# Minibinder design against the FilR1 middle domain

The target is the methanogenesis regulatory protein FilR1 middle domain-containing protein from Natronoarchaeaceae.

Target sequence: MPPDTTDGRTPQDGATSREDTGPKAALIGFVEDVLDVPFDELDATTTITGPEPTPTEQLRSLVADADAAVGVLPALPTSLLDSAGEIDGLRASVVLTGAARKRLDGPALAVVESRLADTSVTLYGHDGDSPTGLLLLDETAVCVVFDAAGDPAALVVSRAPELRAWVGETCSRYRGEADVLIG

Starting binder: SSEYRDILLDMIVVLLENQDGEDQKEAVKEILEKIDDVLEELKKDLDDPENRKLYKQLKKVRKSFKKWLKEN

Modelled complex:
């Protein structure tokens, strides 16, 4: 049996191939890797890939319902900022890495600062990268894979204690290494 | 109030979608014109504390944009 005509040479071999190489598979693999547990053994955990809801729609809804947030974002999706629910009551600490951090090196920083004035949102800048977006929204952990345009392509949404703990601790570590940008 | 916060969001979207140097400069110039219009409206009632706060915030943005254009 050729050992691996099913291997990386046949990305279009069927429906299961697409799922194994897509944003969903990448995000599941990430979660399994950082927790060292099979994804299907995580309680209260689901994936959002669309089309109903889209990852962006689901993320906006989760943010709108939250009282507190901590996060690390390697992308800064304008669709989230533009259509986010009211953030006036949200207490948030978000670390921007990679491309997200760099997008605020120009004139946008002053406008974002004005938009966040009188909110309880603090933005930090970090020189490193994160392979995914990480958010802890109250007691819900969210992991995000972004597409090349910087929009959410897939989410893992979880109340599993181990993922919540890992996300919270990771956000805290990034924040401790970061500088305040706004706030 | 929320009307001016929506205007700021629109500005952010325009700026984040236009981060090429030439397109970025055009976006900043267009936004400066809109800022001047908004400042004129806010000027009509600076006794309102929300208008006064937003006026000060937008004047800072305007100054930052003018500095950025000068340095490009």
């Amino acid at each position: 049996m050729p050992p691996d005509t099913t291997d990386g040479r046949t990305p279009q071999d069927g429906a299961t191939s697409r799922e194994d190489t897509g944003p969903k598979a990448a995000l599941i693999g990430f979660v399994e890797d950082v927790l060292d547990v099979p994804f299907d053994e995580l309680d209260a955990t689901t994936t959002i890939t669309g089309p109903e809801p889209t990852p962006t729609e689901q993320l906006r809804s989760l943010v709108a319902d939250a009282d507190a947030a901590v996060g690390v974002l390697p992308a800064l999706p304008t669709s989230l900022l533009d259509s986010a629910g009211e953030i006036d009551g949200l207490r948030a600490s978000v670390v921007l890495t990679g491309a997200a951090r760099k997008r605020l090196d120009g004139p946008a920083l002053a406008v974002v600062e004005s938009r966040l004035a009188d909110t309880s949102v603090t933005l930090y800048g970090h020189d490193g990268d994160s392979p995914t977006g990480l958010l802890l929204l109250d007691e819900t952990a969210v992991c995000v894979v972004f597409d090349a345009a910087g929009d959410p392509a897939a989410l893992v949404v979880s109340r599993a204690p181990e993922l919540r703990a890992w996300v919270g601790e990771t956000c805290s570590r990034y924040r401790g290494e970061a500088d305040v940008l706004i706030g | 109030s929320s009307e001016y916060r929506d205007i700021l969001l629109d500005m952010i979207v325009v700026l984040l979608e236009n981060q090429d140097g030439e397109d970025q400069k055009e976006a900043v110039k267009e936004i400066l014109e809109k800022i001047d219009d908004v400042l004129e409206e806010l000027k009509k009632d600076l006794d309102d504390p929300e208008n006064r706060k937003l006026y000060k915030q937008l004047k800072k943005v305007r100054k930052s944009f003018k500095k950025w254009l000068k340095e490009n």

All structures and binding effects here come from computation, not measurement.

## Binder helix 1 and its neighbours

Step 1 makes two swaps in the starting binder, E17D in helix 1 and Q24N in helix 2. This form is predicted to grip the target far less tightly. Originally, E17 grazes target T78 and R103, while Q24 rests against target P107. Each swap shortens a side chain by one carbon, which may cost reach, but the new complex is too uncertain to interpret and neither swap can be singled out. The starting design remains the current lead.

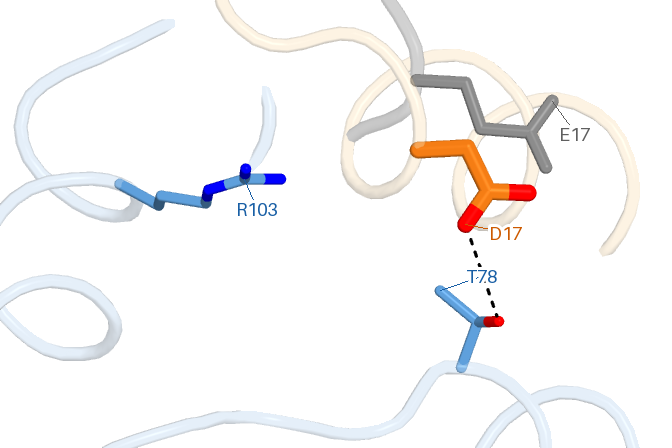
E17D near target T78 and R103, with the old side chain gray, the new one orange and target residues blue. These views use one predicted model apiece and draw its polar contacts as dashes; a bond that most other predictions lack is treated as absent in the text.

Step 2 tries M11L in helix 1. Predicted effect on affinity: strongly detrimental. Binder M11 lies against target V111, which leucine hardly reaches. Binder L9 also loses target L81, and binder Q19 loses its hydrogen bonds to target R103. Methionine's longer, flexible chain probably spans a gap that branched leucine cannot, and M11 stays.

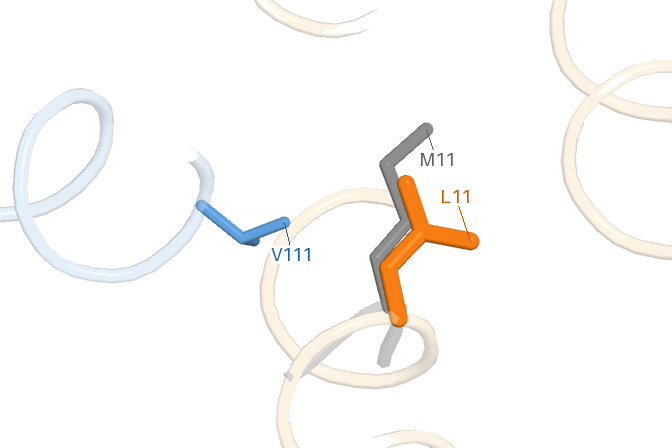
M11L beside target V111.

Step 3 makes the reverse exchange nearby, L9M, which improves predicted binding. Binder L9 touches target L81 and R115; methionine keeps both and extends to A84. The extra reach plausibly lets it cover more of this target loop. L9M enters the current lead.

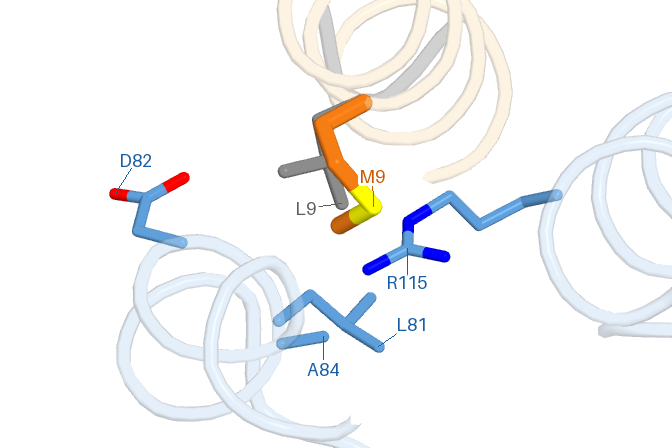
L9M with target L81, D82, A84 and R115.

In step 4, the L8Y form of the binder is predicted to hold the target less tightly. Tyrosine keeps the leucine's contacts with target V111, S114 and R115 and adds a hydrogen bond to S114. However, binder M9 loses target A84, and binder V61 loses target V111. The ring may disturb neighbouring packing by more than the hydrogen bond repays, so L8 is kept.

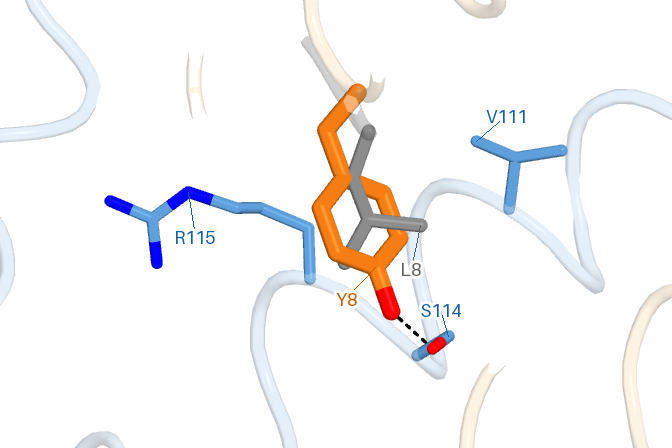
L8Y with target V111, S114 and R115.

Step 5 pairs V13T with E17T in helix 1. Expected effect on affinity: strongly detrimental. Binder V13 brushes target T78 and D82, and E17 brushes T78 and R103, whereas neither threonine holds a lasting contact. Binder M9 shifts from target A84 to D82, Q19 loses its bond to the target R103 backbone, and V61 leaves target V111. Threonine is a poor helix former, so the pair may unsettle helix 1, though their separate effects are unknown. Both are dropped.

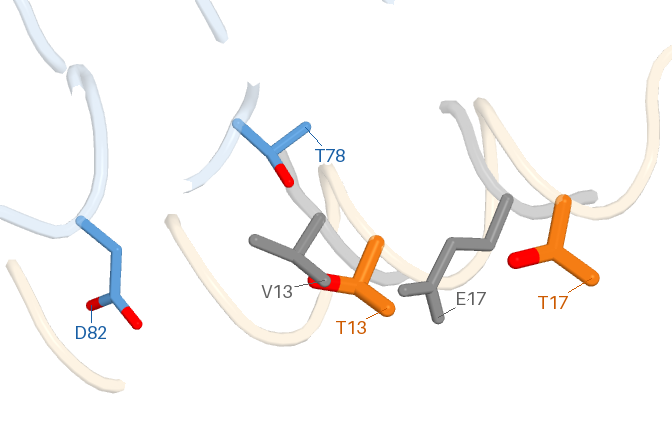
V13T and E17T near target T78 and D82.

Step 6 combines R5K and I12M in helix 1, and together they sharply weaken predicted binding. Lysine keeps the arginine's salt bridge to target D88 and adds one to D118, while still lying near the positive target R115. Binder I12 sits against target V111, V112 and R115; methionine retains V112 and finds L81 but gives up the others. Poorer packing there could outweigh the added salt bridge, but this step cannot separate the swaps. Neither is kept.

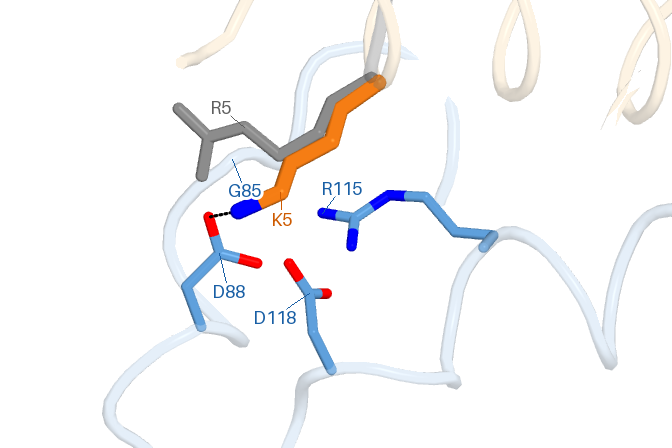
R5K with target G85, D88, R115 and D118.

Step 7 introduces L8P, a form predicted to grip the target much less tightly. Where leucine covers target V111, S114 and R115, proline only skims V111, and binder R5 also parts from target R115. Proline is short and lacks the backbone hydrogen that a helix uses for bonding, so it probably harms both packing and helix shape. The current lead keeps L8.

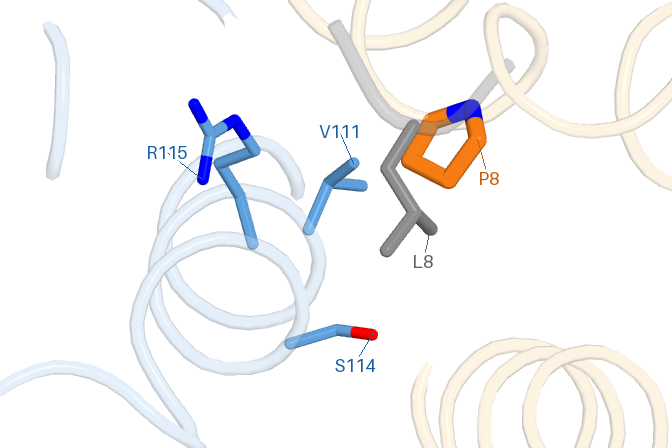
L8P with target V111, S114 and R115.

Step 8 tests L16F in helix 1. Predicted effect on affinity: beneficial. In the current lead, L16 touches target R103 and makes a backbone hydrogen bond to it. Phenylalanine still meets R103 and spreads across target T78, L81 and A108, while binder M9 trades target A84 for T78 and D82. The hydrogen bonds to R103 from binder positions 16 and 19 disappear, suggesting that filling this largely nonpolar patch is worth more. L16F joins L9M in the current lead.

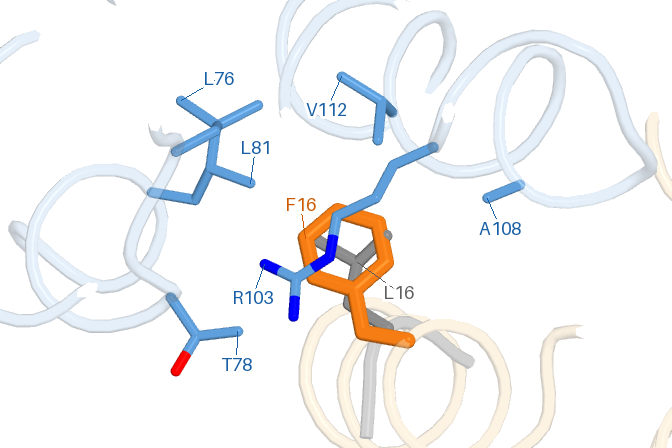
L16F among target L76, T78, L81, R103, A108 and V112.

## The patch around target P107 and V111

Step 9 moves to helix 3 with F65T, which greatly weakens predicted binding. Binder F65 covers target P107 and V111, whereas threonine scarcely meets P107. Helix 1 contacts change too: binder M9 and I12 lose target R115, and F16 loses target L81. New hydrogen bonds to target G106 and R103 do not compensate. A small polar residue likely leaves this hydrophobic patch underfilled, and F65 stays.

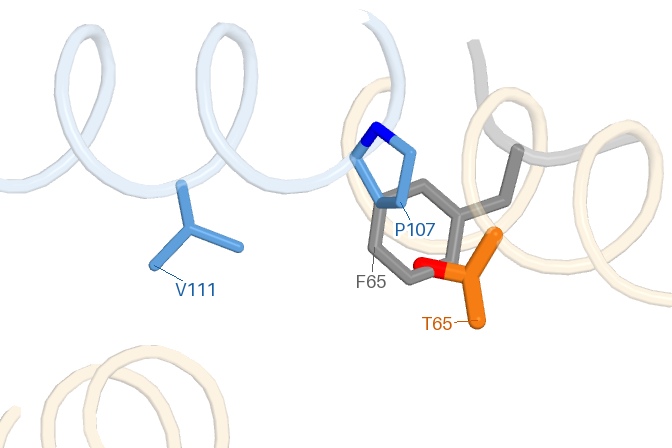
F65T beside target P107 and V111.

Step 10 retries L8Y in helix 1, now alongside F16. This form is again predicted to grip the target less tightly. Tyrosine hydrogen-bonds to target S114 and touches R115, but gives up the leucine's contact with V111. The contact that suffers differs from step 4, yet both cases lose some packing against target V111, which suggests that leucine fits this spot better. The swap is discarded.

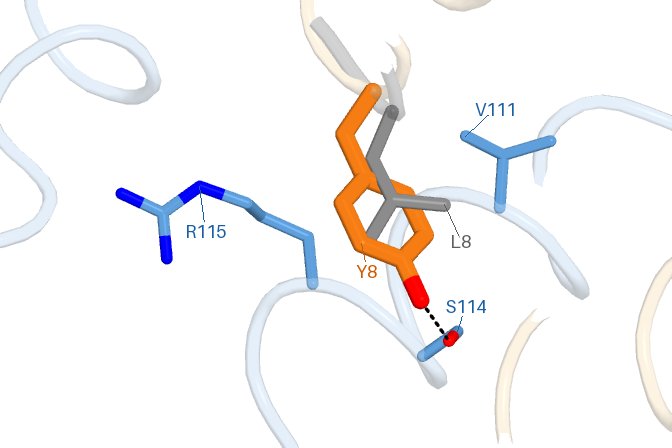
L8Y with target V111, S114 and R115.

Step 11 brings Q24Y in helix 2 together with V61I in helix 3. Expected effect on affinity: beneficial. Tyrosine lies against target P107 as glutamine does, and aromatic rings generally pair well with proline. Isoleucine keeps the valine's contact with target A110 and also reaches V111. Binder Y4 gains a hydrogen bond to target S114 and Q19 one to the target K102 backbone, although binder L15 loses target P107 and F16 loses target A108. Either swap or both could explain the gain, and both enter the current lead.

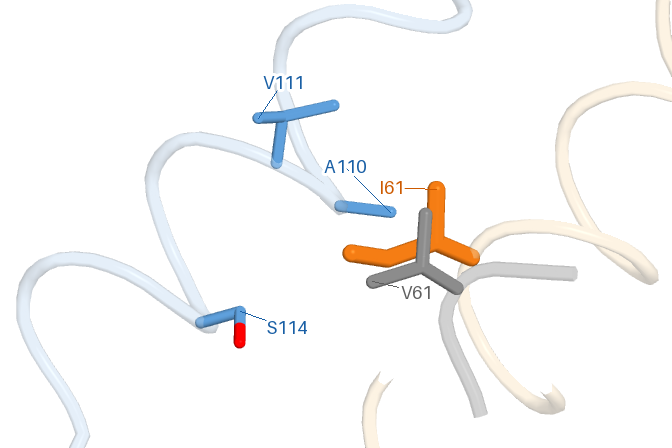
V61I with target A110, V111 and S114.

## The interface core and its surroundings

Step 12 tries I35V in helix 2, which has essentially no effect on predicted binding. Neither side chain stays in touch with the target. The hydrogen bond from binder Y4 to target S114 disappears, apparently at little cost. The current lead is unchanged.

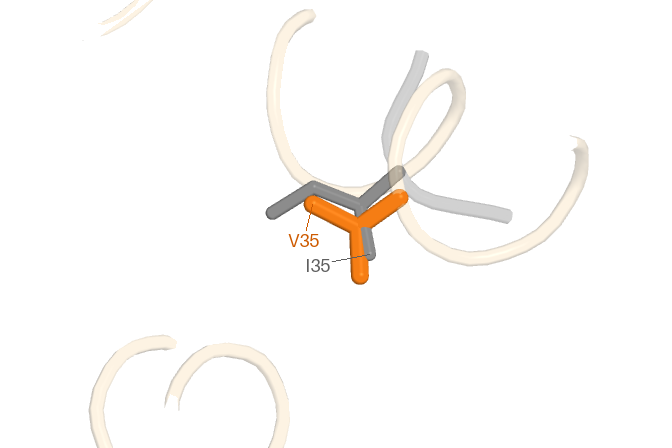
I35V, with no target residue close enough to draw.

In step 13, the I12T form is predicted to grip the target far less tightly. Binder I12, in the middle of helix 1, nestles among target L81, V111, V112 and R115. Threonine only skims the first three and misses R115, and the bond from binder Y4 to target S114 is lost too. A smaller, polar side chain probably leaves a gap and places a hydroxyl in greasy surroundings. I12 is retained.

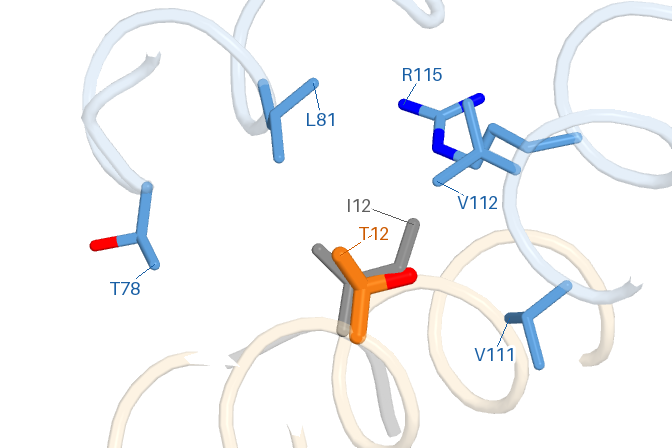
I12T among target T78, L81, V111, V112 and R115.

Step 14 makes D6N in helix 1. Effect on affinity: none expected. Binder D6 has no persistent partner on the target, while asparagine forms a hydrogen bond to target S83. A bond at the rim may merely replace one to water, and the swap is not adopted.

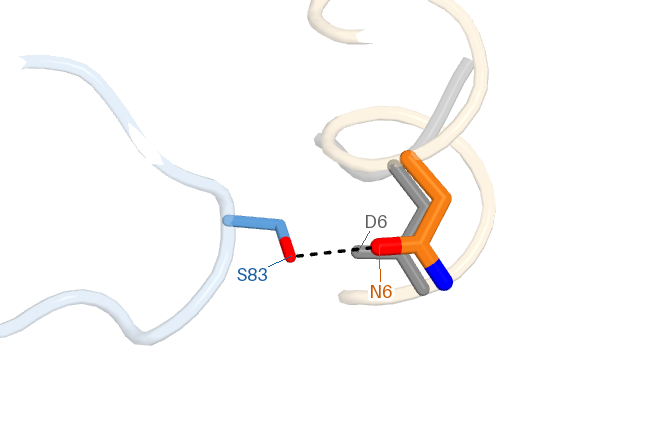
D6N beside target S83.

Step 15 tests V38I in helix 2, which leaves predicted binding about the same. Both residues sit away from the target, so the added methyl group has no target surface to cover. Binder Y4 again loses its bond to target S114 with no evident penalty. V38 stays.

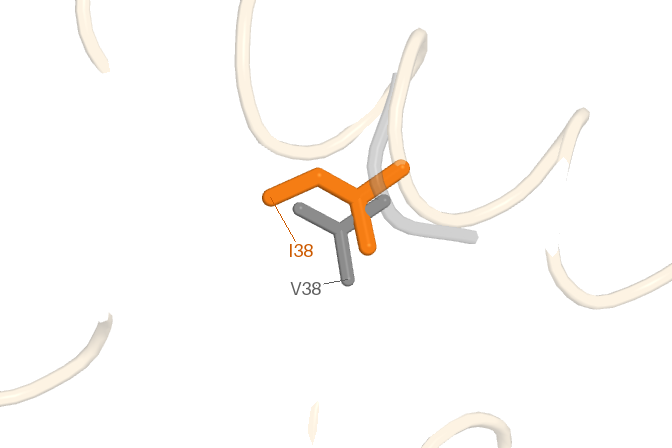
V38I, with no target residue close enough to draw.

Step 16 reverses two charges, with E3K in helix 1 and K43E in helix 2. This form is predicted to grip the target about as tightly as the current lead. Neither position engages the target before or after, and the net charge is unchanged. Binder Q57 picks up a contact with target S114 as Y4 loses its bond there. Neither swap is carried forward.

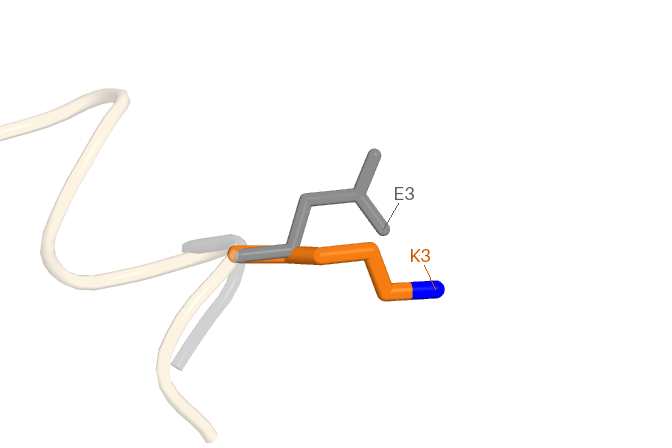
E3K, with no target residue close enough to draw.

## What the target wants

The best design is the lead from step 11, carrying L9M, L16F, Q24Y and V61I. It has a confidently modelled interface and is predicted to bind far better than the starting design.

Final binder: SSEYRDILMDMIVVLFENQDGEDYKEAVKEILEKIDDVLEELKKDLDDPENRKLYKQLKKIRKSFKKWLKEN

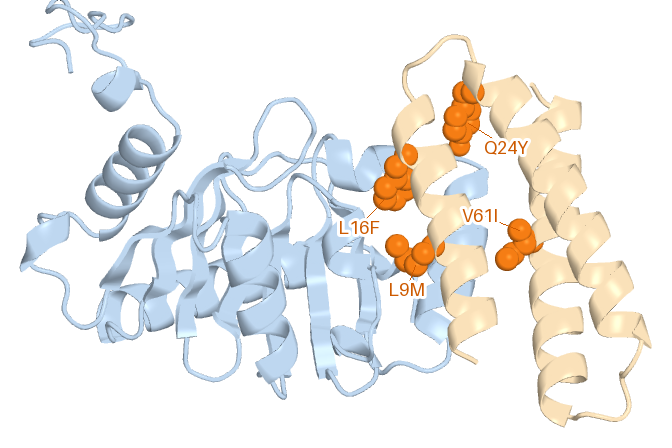
The final complex, with the target pale blue, the binder pale orange and side chains that differ from the start as orange spheres.

The predictions favor close hydrophobic coverage of target L81, P107, V111 and V112. On binder helix 1, that means leucine at 8, long flexible methionines at 9 and 11, isoleucine at 12 and an aromatic ring at 16. On the other helices, they favor F65 over target P107 and V111, and Y24 with I61, tested only as a pair. Binder V28 and W68 also border target P107.

Around this core, binder R5, K53 and K60 form modelled salt bridges with target D88, D118 and E113, respectively, though their individual value is untested. Extra hydrogen bonds to target S83 or S114 bring no predicted gain in themselves, and the swaps tried at binder positions 3, 6, 35, 38 and 43 are roughly neutral.

The predictions argue against tyrosine or proline at binder position 8, leucine at 11, and small polar residues at 12 or 65. The pairs E17D with Q24N, V13T with E17T, and R5K with I12M are also best avoided, though no single swap in them can be blamed.